# Nanobody variants against an Asp23/Gls24 family envelope stress response protein

A tyrosine on a helix, near the edge of a β-strand, is the landmark of this site on an Asp23/Gls24 family envelope stress response protein from Actinomycetota. Every structure and effect described here is predicted, and none rests on a measurement.

Target sequence: MKDDLKGEGVEISREAVATLAAQAASAVPGVAACQQKTVESITSRVKREFVHKGVKVEREDGSYRLSVYLRVCYGVNLPSLAYEVARKVKDYVEGLTEVAVDEVEVVIEDVEMPD

Starting nanobody: QVQLVESGGGLVQPGGSLRLSCVASGFTAENDYDVGVGWFRQAPGKEREGLSRISSDTSGYTSYSDSVKGRFTISRDNAKNTVYLQMNSLKPEDTAVYYCARFSFNPRTYTYRTYWGQGTQVTVSS

This is the structural model for those sequences.
């Protein structure tokens, strides 16, 4: 078995995908944190979902479907923020994993009040 | 359901031109905003590369990757629900399968979805 085939066929762990997505989401102005609240953790346990660093990762038919759980800053335009997060996450994960990301869902769990 | 049909690929000599078309149909999600259309390509053994996008709003904002800027032009015919990619000054390194993609965003669920076409082969060689 050739090392070249392993390099090309190496699966990136879902933990790594979640880390990439969280990095991309956190870089968007207006995002205070990428993390999952206690209520969502209970839901994840019941559904046996994989959630890491506030990102749910599903792999179906050779592509990813991602959900990104955010705390956002007060006063941001939520639809605009969610759009930019989703776009940035998709682009970053696809660029680094070489796997299509067919869906990004942004879940706004909390709003951080200003000082 | 959304269907995307690319056309206009083929064999062309270096320095030549091709125009790709992407026709969309069946885009019926009531709550989705139509965000735009993009062109991508993938050469054998390479990662998929984004080339150009055109927004669906009235501004018609366009963007290009550095690799194609100045050579490729994206445009839209709203009456035909068709997006074009005019490719000029083609080089052998432009050889790839070219895909169109339609982007949608649901502002109630904050969900961004991509719908891909099947791709069309472009080959640039002597």

Numbering runs sequentially along each chain and follows no antibody scheme. The target's helix presents Tyr83, Arg87, Lys90 and Asp91. The nanobody's CDR3 pairs with the neighbouring strand, its Tyr110, Tyr112 and Thr114 making backbone hydrogen bonds to target Val106, Val104 and Asp102, respectively. Each variant is compared with the parent sequence, meaning the best design up to that point.

## F105D and Y112P

With the CDR3 swaps F105D and Y112P, predicted binding is far weaker. In the parent, binder Phe105 rests on target Ala82 and Tyr83, and binder Tyr112 lies against target Tyr83, Ala86, Arg87 and Lys90. The variant cannot be placed reliably. Either swap could be responsible: aspartate brings charge to a nonpolar patch, and proline lacks the backbone NH used in strand pairing.

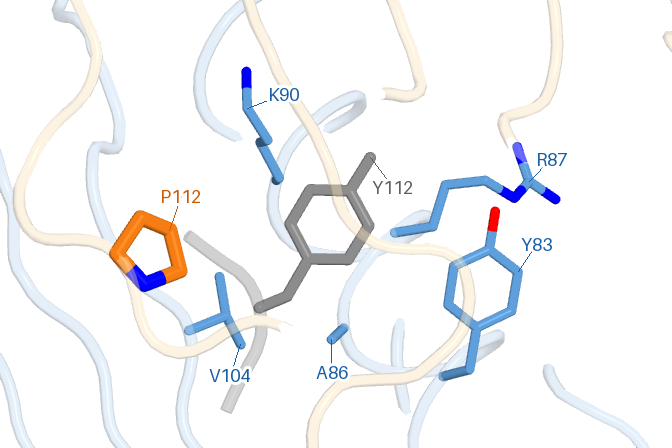
Y112P overlaid on the parent's pose, with the old side chain gray, the new one orange, and target Tyr83, Ala86, Arg87, Lys90 and Val104 blue. Dashes in these pictures mark polar contacts in a single prediction; a bond that most other predictions lack is treated as absent in the text.

## F105I

F105I alone makes predicted binding much weaker, and no dependable pose emerges. Isoleucine is still hydrophobic, so target Ala82 and Tyr83 probably need the reach or flat face of the phenyl ring.

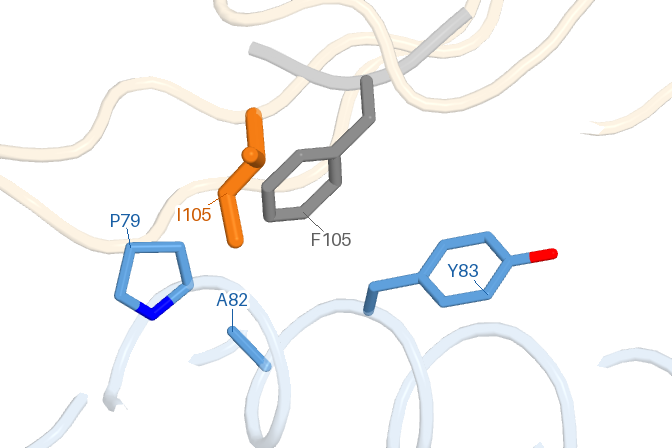
F105I beside target Pro79, Ala82 and Tyr83.

## Y112A

The Y112A variant is predicted to bind far more weakly, and its position on the target is uncertain. Alanine could still make the backbone bond to target Val104, but a methyl group presumably cannot replace the ring's packing along the helix.

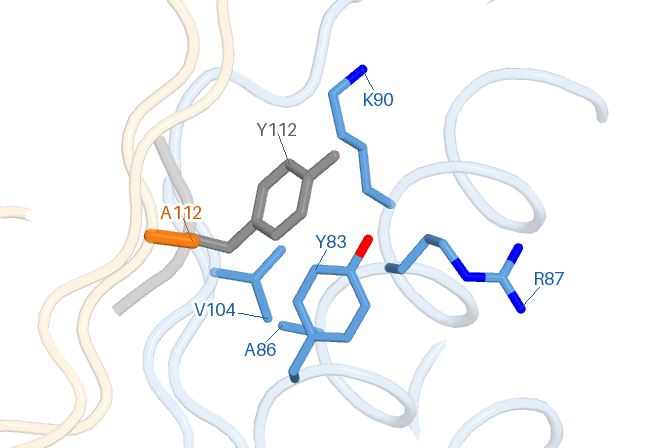
Y112A overlaid on the parent's pose, with target Tyr83, Ala86, Arg87, Lys90 and Val104.

## Y112H

For Y112H, predicted binding is again much weaker, with no trustworthy pose. Histidine is aromatic but smaller and more polar than tyrosine, and may be a poor match for target Ala86 and the nonpolar stems of Arg87 and Lys90.

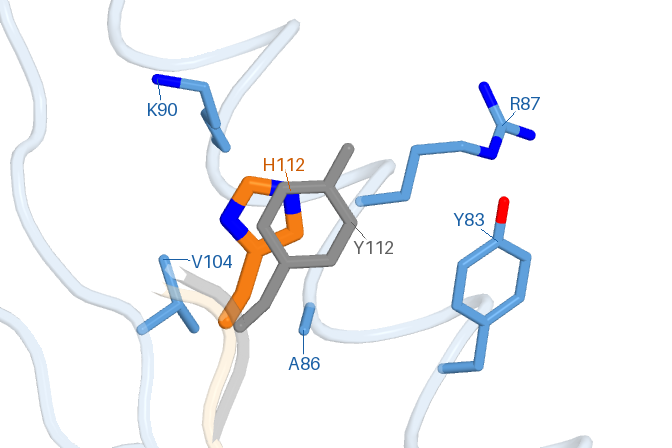
Y112H among target Tyr83, Ala86, Arg87, Lys90 and Val104.

## Y110L and Y112L

Combining Y110L and Y112L leaves predicted binding far weaker. In the parent, binder Tyr110 spans a hydrophobic patch between helix and strand, formed by target Leu78, Pro79, Ala82, Val106 and Ile108. The variant has no reliable placement. Leucines may fill the space of the two rings poorly, though their separate effects are unknown.

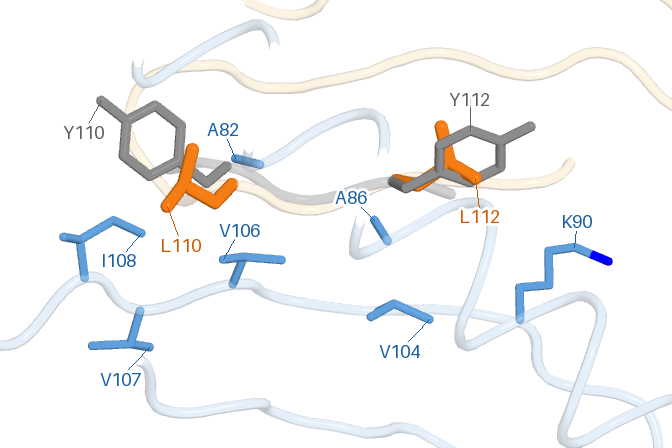
Y110L and Y112L overlaid on the parent's pose, near target Ala82, Ala86, Lys90, Val104, Val106 and Ile108.

## Y110F and Y112T

With Y110F and Y112T, predicted binding is about the same, and the parent sequence stays. Binder Phe110 keeps all the tyrosine's contacts, suggesting that the hydroxyl is dispensable. Binder Thr112 loses the helix packing but retains the backbone pairing with target Val104 and adds a hydrogen bond to that backbone. Elsewhere, binder Glu49 approaches the like-charged target Glu98.

A ring at binder position 112 is therefore not essential, at least alongside Phe110. Threonine's added bond and its preference for strands may compensate.

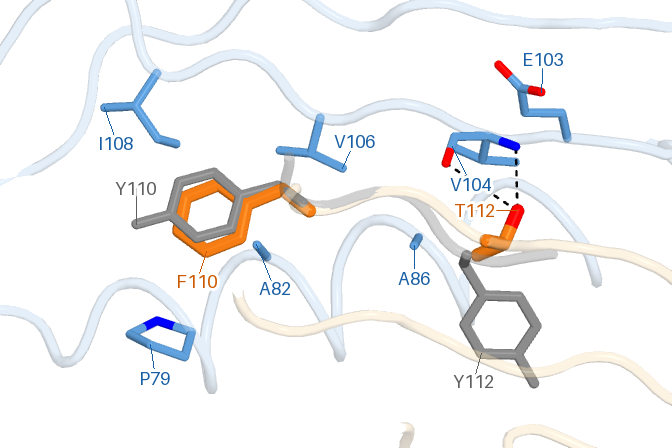
Y110F and Y112T with target Pro79, Ala82, Ala86, Val104, Val106 and Ile108.

## N31D and T111F

N31D in CDR1 and T111F in CDR3 together give stronger predicted binding. Binder residue 31 makes no lasting target contact in either form. Binder Phe111 keeps threonine's contact with target Glu103 and also reaches Glu105. Wider coverage of the strand is a plausible cause, although neither swap is tested alone. Both carry forward.

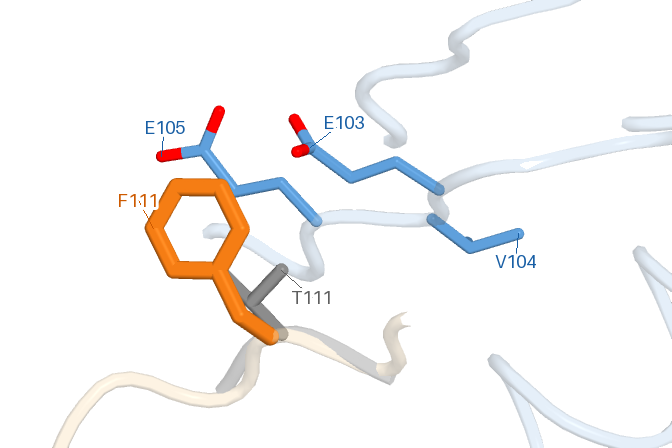
T111F beside target Glu103, Val104 and Glu105.

## V37M and F111I

Predicted binding is stronger again with V37M and F111I, and both join the parent sequence. Neither valine nor methionine at CDR1 position 37 touches the target steadily. Binder Ile111 still covers target Glu103 and Glu105, while binder Thr114 gains a hydrogen bond to target Lys90. The β-branched isoleucine may favor the paired strand, or methionine may adjust the nanobody's own packing.

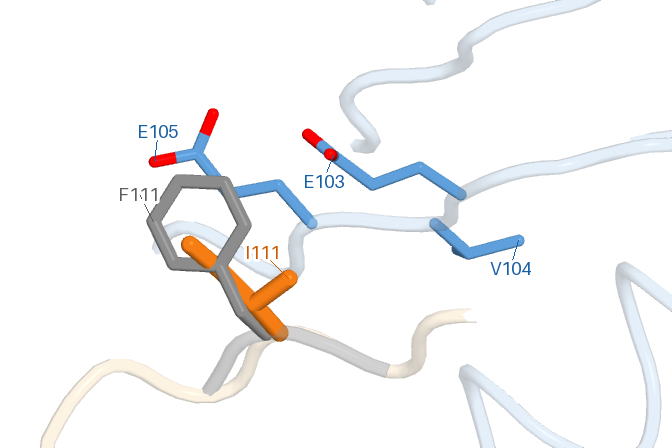
F111I beside target Glu103, Val104 and Glu105.

## Y33F and Y110I

The pair Y33F and Y110I makes predicted binding far weaker. In CDR1, the parent's Tyr33 leans on target Tyr83, a contact that phenylalanine does not hold. Binder Ile110 keeps only target Val106 from the hydrophobic patch, and binder Thr114 loses a hydrogen bond to the backbone of target Asp102. Isoleucine seems too short to bridge strand and helix, though Y33F may share the blame.

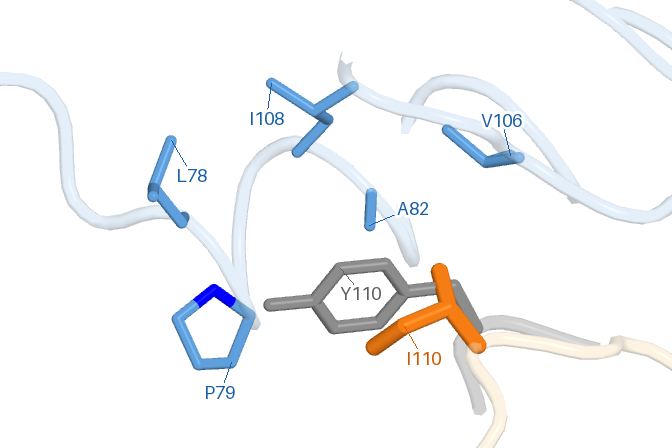
Y110I with target Leu78, Pro79, Ala82, Val106 and Ile108.

## Y33F and R53S

Y33F with the CDR2 swap R53S also yields much weaker predicted binding. The parent's Arg53, though close to the positive target Lys90, forms salt bridges with target Asp91 and Glu94. Serine makes no steady contact, and binder Phe33 again lets go of target Tyr83.

The pose shifts, separating framework Phe40 from target Glu94, and framework Glu47 from target Arg59 and Val99. The salt bridges may anchor this side of the nanobody, but the variant does not isolate them.

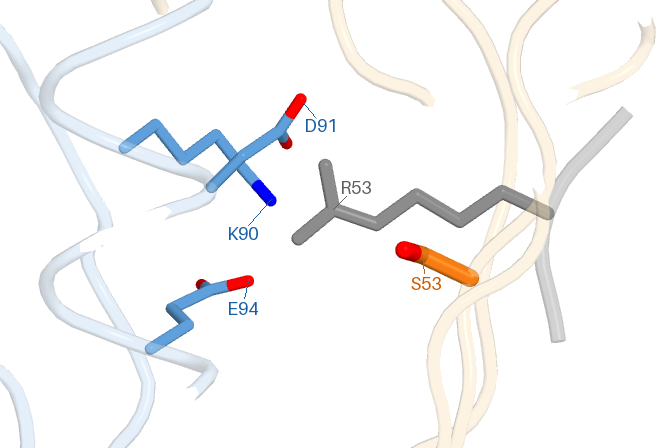
R53S near target Lys90, Asp91 and Glu94.

## V35G

The single CDR1 swap V35G makes predicted binding stronger and is carried forward. Valine sits against target Tyr83, whereas glycine only grazes it. Meanwhile, binder Tyr33 gains contact with target Pro79, and binder Phe105 with target Ala86. Removing the side chain probably lets these neighbouring rings settle closer to the helix.

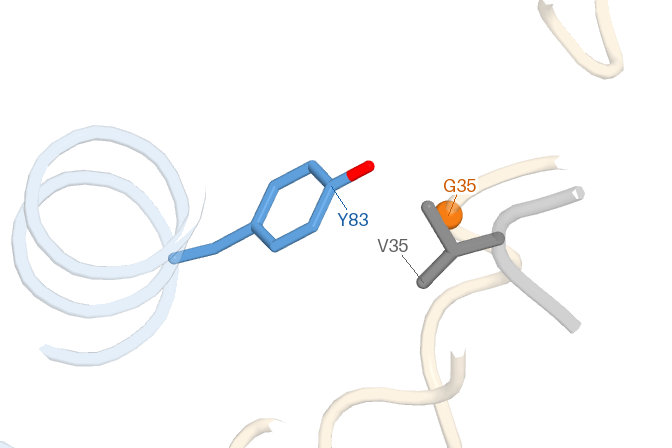
V35G beside target Tyr83.

## R53F and Y112R

With R53F and Y112R, predicted binding becomes far weaker, and the pose is unresolved. Phenylalanine cannot form the salt bridges to target Asp91 and Glu94, and binder Arg112 would put positive charge beside target Arg87 and Lys90. Either mismatch could explain the loss.

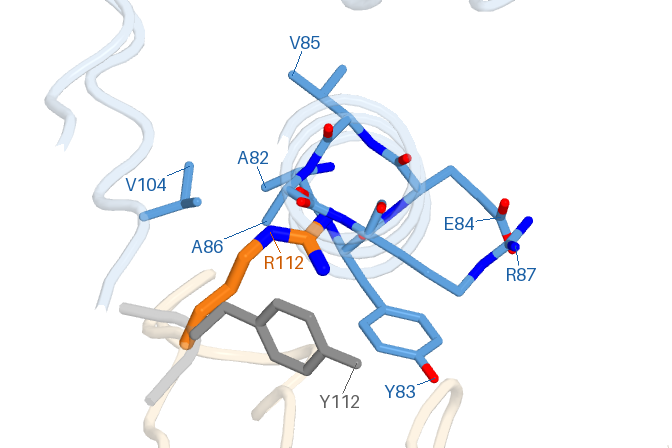
Y112R overlaid on the parent's pose, near target Ala82, Tyr83, Ala86, Arg87 and Val104.

## F103D and Y110L

The variant carrying F103D and Y110L, both in CDR3, is predicted to bind much more weakly. Binder Asp103 keeps phenylalanine's contact with target Lys90 and adds a salt bridge, but binder Leu110 holds only Ala82 and Val106 of the target's patch. The nanobody shifts, pulling its Tyr33 off target Pro79 and Tyr83 and its Phe40 off target Glu94. The new charge pair apparently cannot repay the lost packing.

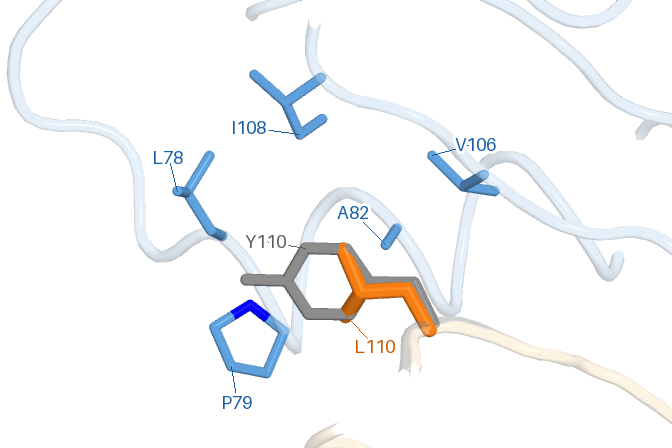
Y110L with target Leu78, Pro79, Ala82, Val106 and Ile108.

## Y110L and I111T

Y110L plus I111T gives weaker predicted binding, in a different pose. Binder residue 110 now pairs its backbone with target Ile108 instead of Val106 and leaves the helix. Binder residue 111 moves from target Glu103 and Glu105 to Glu105 and Val107. This looks like a slip in strand register, suggesting that the parent's side chains help set the alignment.

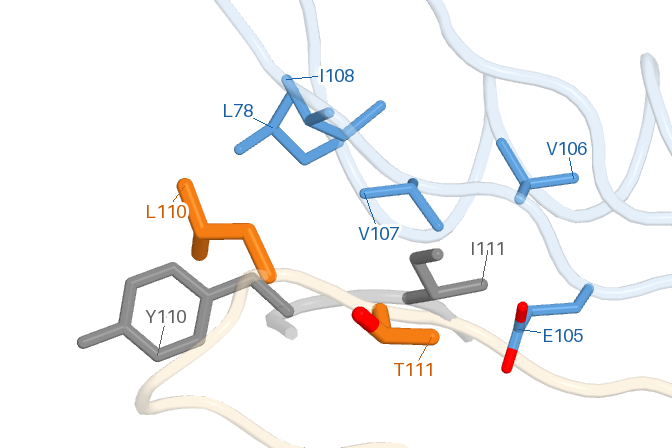
Y110L and I111T, with the parent overlaid on the variant's pose, near target Leu78, Glu105, Val106, Val107 and Ile108.

## G35I and T114Y

Predicted binding is far weaker with G35I and T114Y. Despite its bulk, binder Ile35 finds no steady contact. Binder Tyr114 gives up threonine's hydrogen bonds to target Lys90, Val101 and Asp102, instead lying against target Tyr83 and Ala86 and bonding to the Tyr83 backbone. Binder Tyr33, Phe40 and Phe103 lose target Pro79, Glu94 and Lys90, respectively. Either larger side chain may disturb the fit.

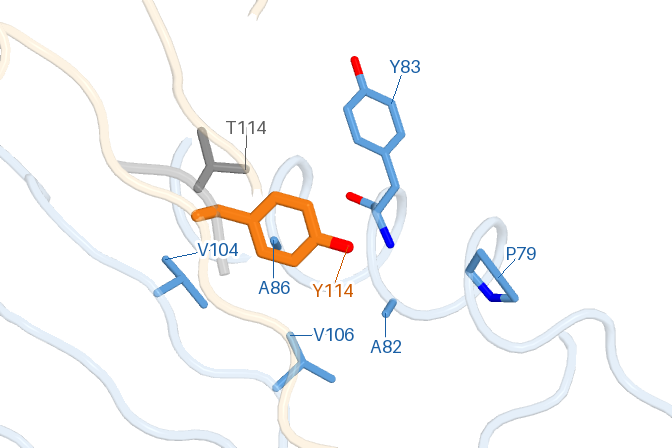
T114Y, with the parent overlaid on the variant's pose, near target Pro79, Ala82, Tyr83, Ala86, Val104 and Val106.

## P107Y

On its own, the CDR3 swap P107Y makes predicted binding much weaker. Proline only brushes target Pro79, while the new tyrosine presses against it and binder Tyr33 loses its contact there. That exchange hardly explains so large an effect; proline may be needed to shape the loop.

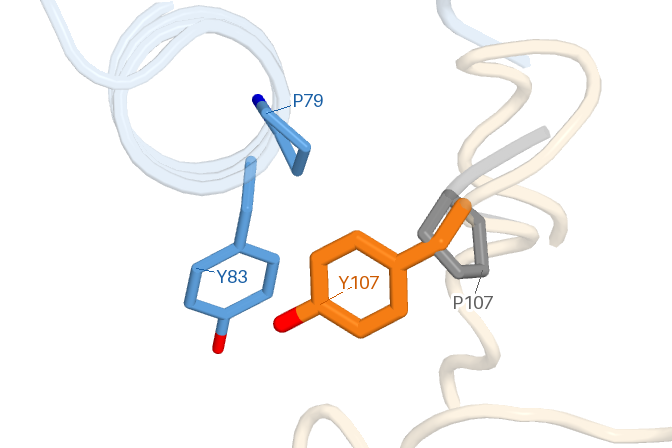
P107Y beside target Pro79 and Tyr83.

## N31D, V35G, V37M and T111I together

The best design of the series differs from the start by N31D, V35G, V37M and T111I. Its predicted binding is far stronger than the starting nanobody's, and its interface is modelled with confidence.

Final nanobody: QVQLVESGGGLVQPGGSLRLSCVASGFTAEDDYDGGMGWFRQAPGKEREGLSRISSDTSGYTSYSDSVKGRFTISRDNAKNTVYLQMNSLKPEDTAVYYCARFSFNPRTYIYRTYWGQGTQVTVSS

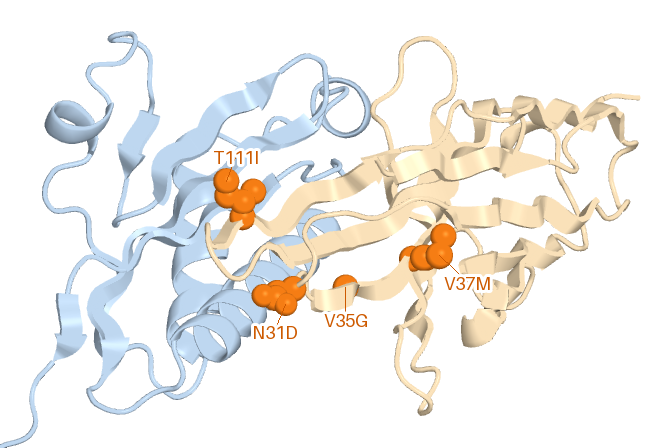
The whole final complex, with the target pale blue, the nanobody pale orange, and side chains that differ from the start as orange spheres.

## What this target wants from a binder

The predictions favor a CDR3 that pairs its backbone with target Asp102, Val104 and Val106 while laying rings against the helix. On the binder, that means tyrosine or probably phenylalanine at 110 to span the hydrophobic patch, isoleucine at 111 along the strand, and Phe105 against target Tyr83. Binder position 112 suits tyrosine, with threonine tolerated alongside Phe110, and Thr114 supplies hydrogen bonds at the end of the pairing.

Around this core, the favored binder has glycine at 35 and proline at 107. It also keeps Tyr33 on target Pro79 and Tyr83, Phe103 on target Lys90, and Arg53 opposite target Asp91 and Glu94, although these three are tested only in paired swaps.

The predictions argue against aliphatic replacements for the binder's rings at 105 and 110, alanine or histidine at 112, and tyrosine at 107. With less certainty, they also disfavor aspartate at 103 or 105, proline, leucine or arginine at 112, a bulky residue at 114, and loss of the positive charge at 53.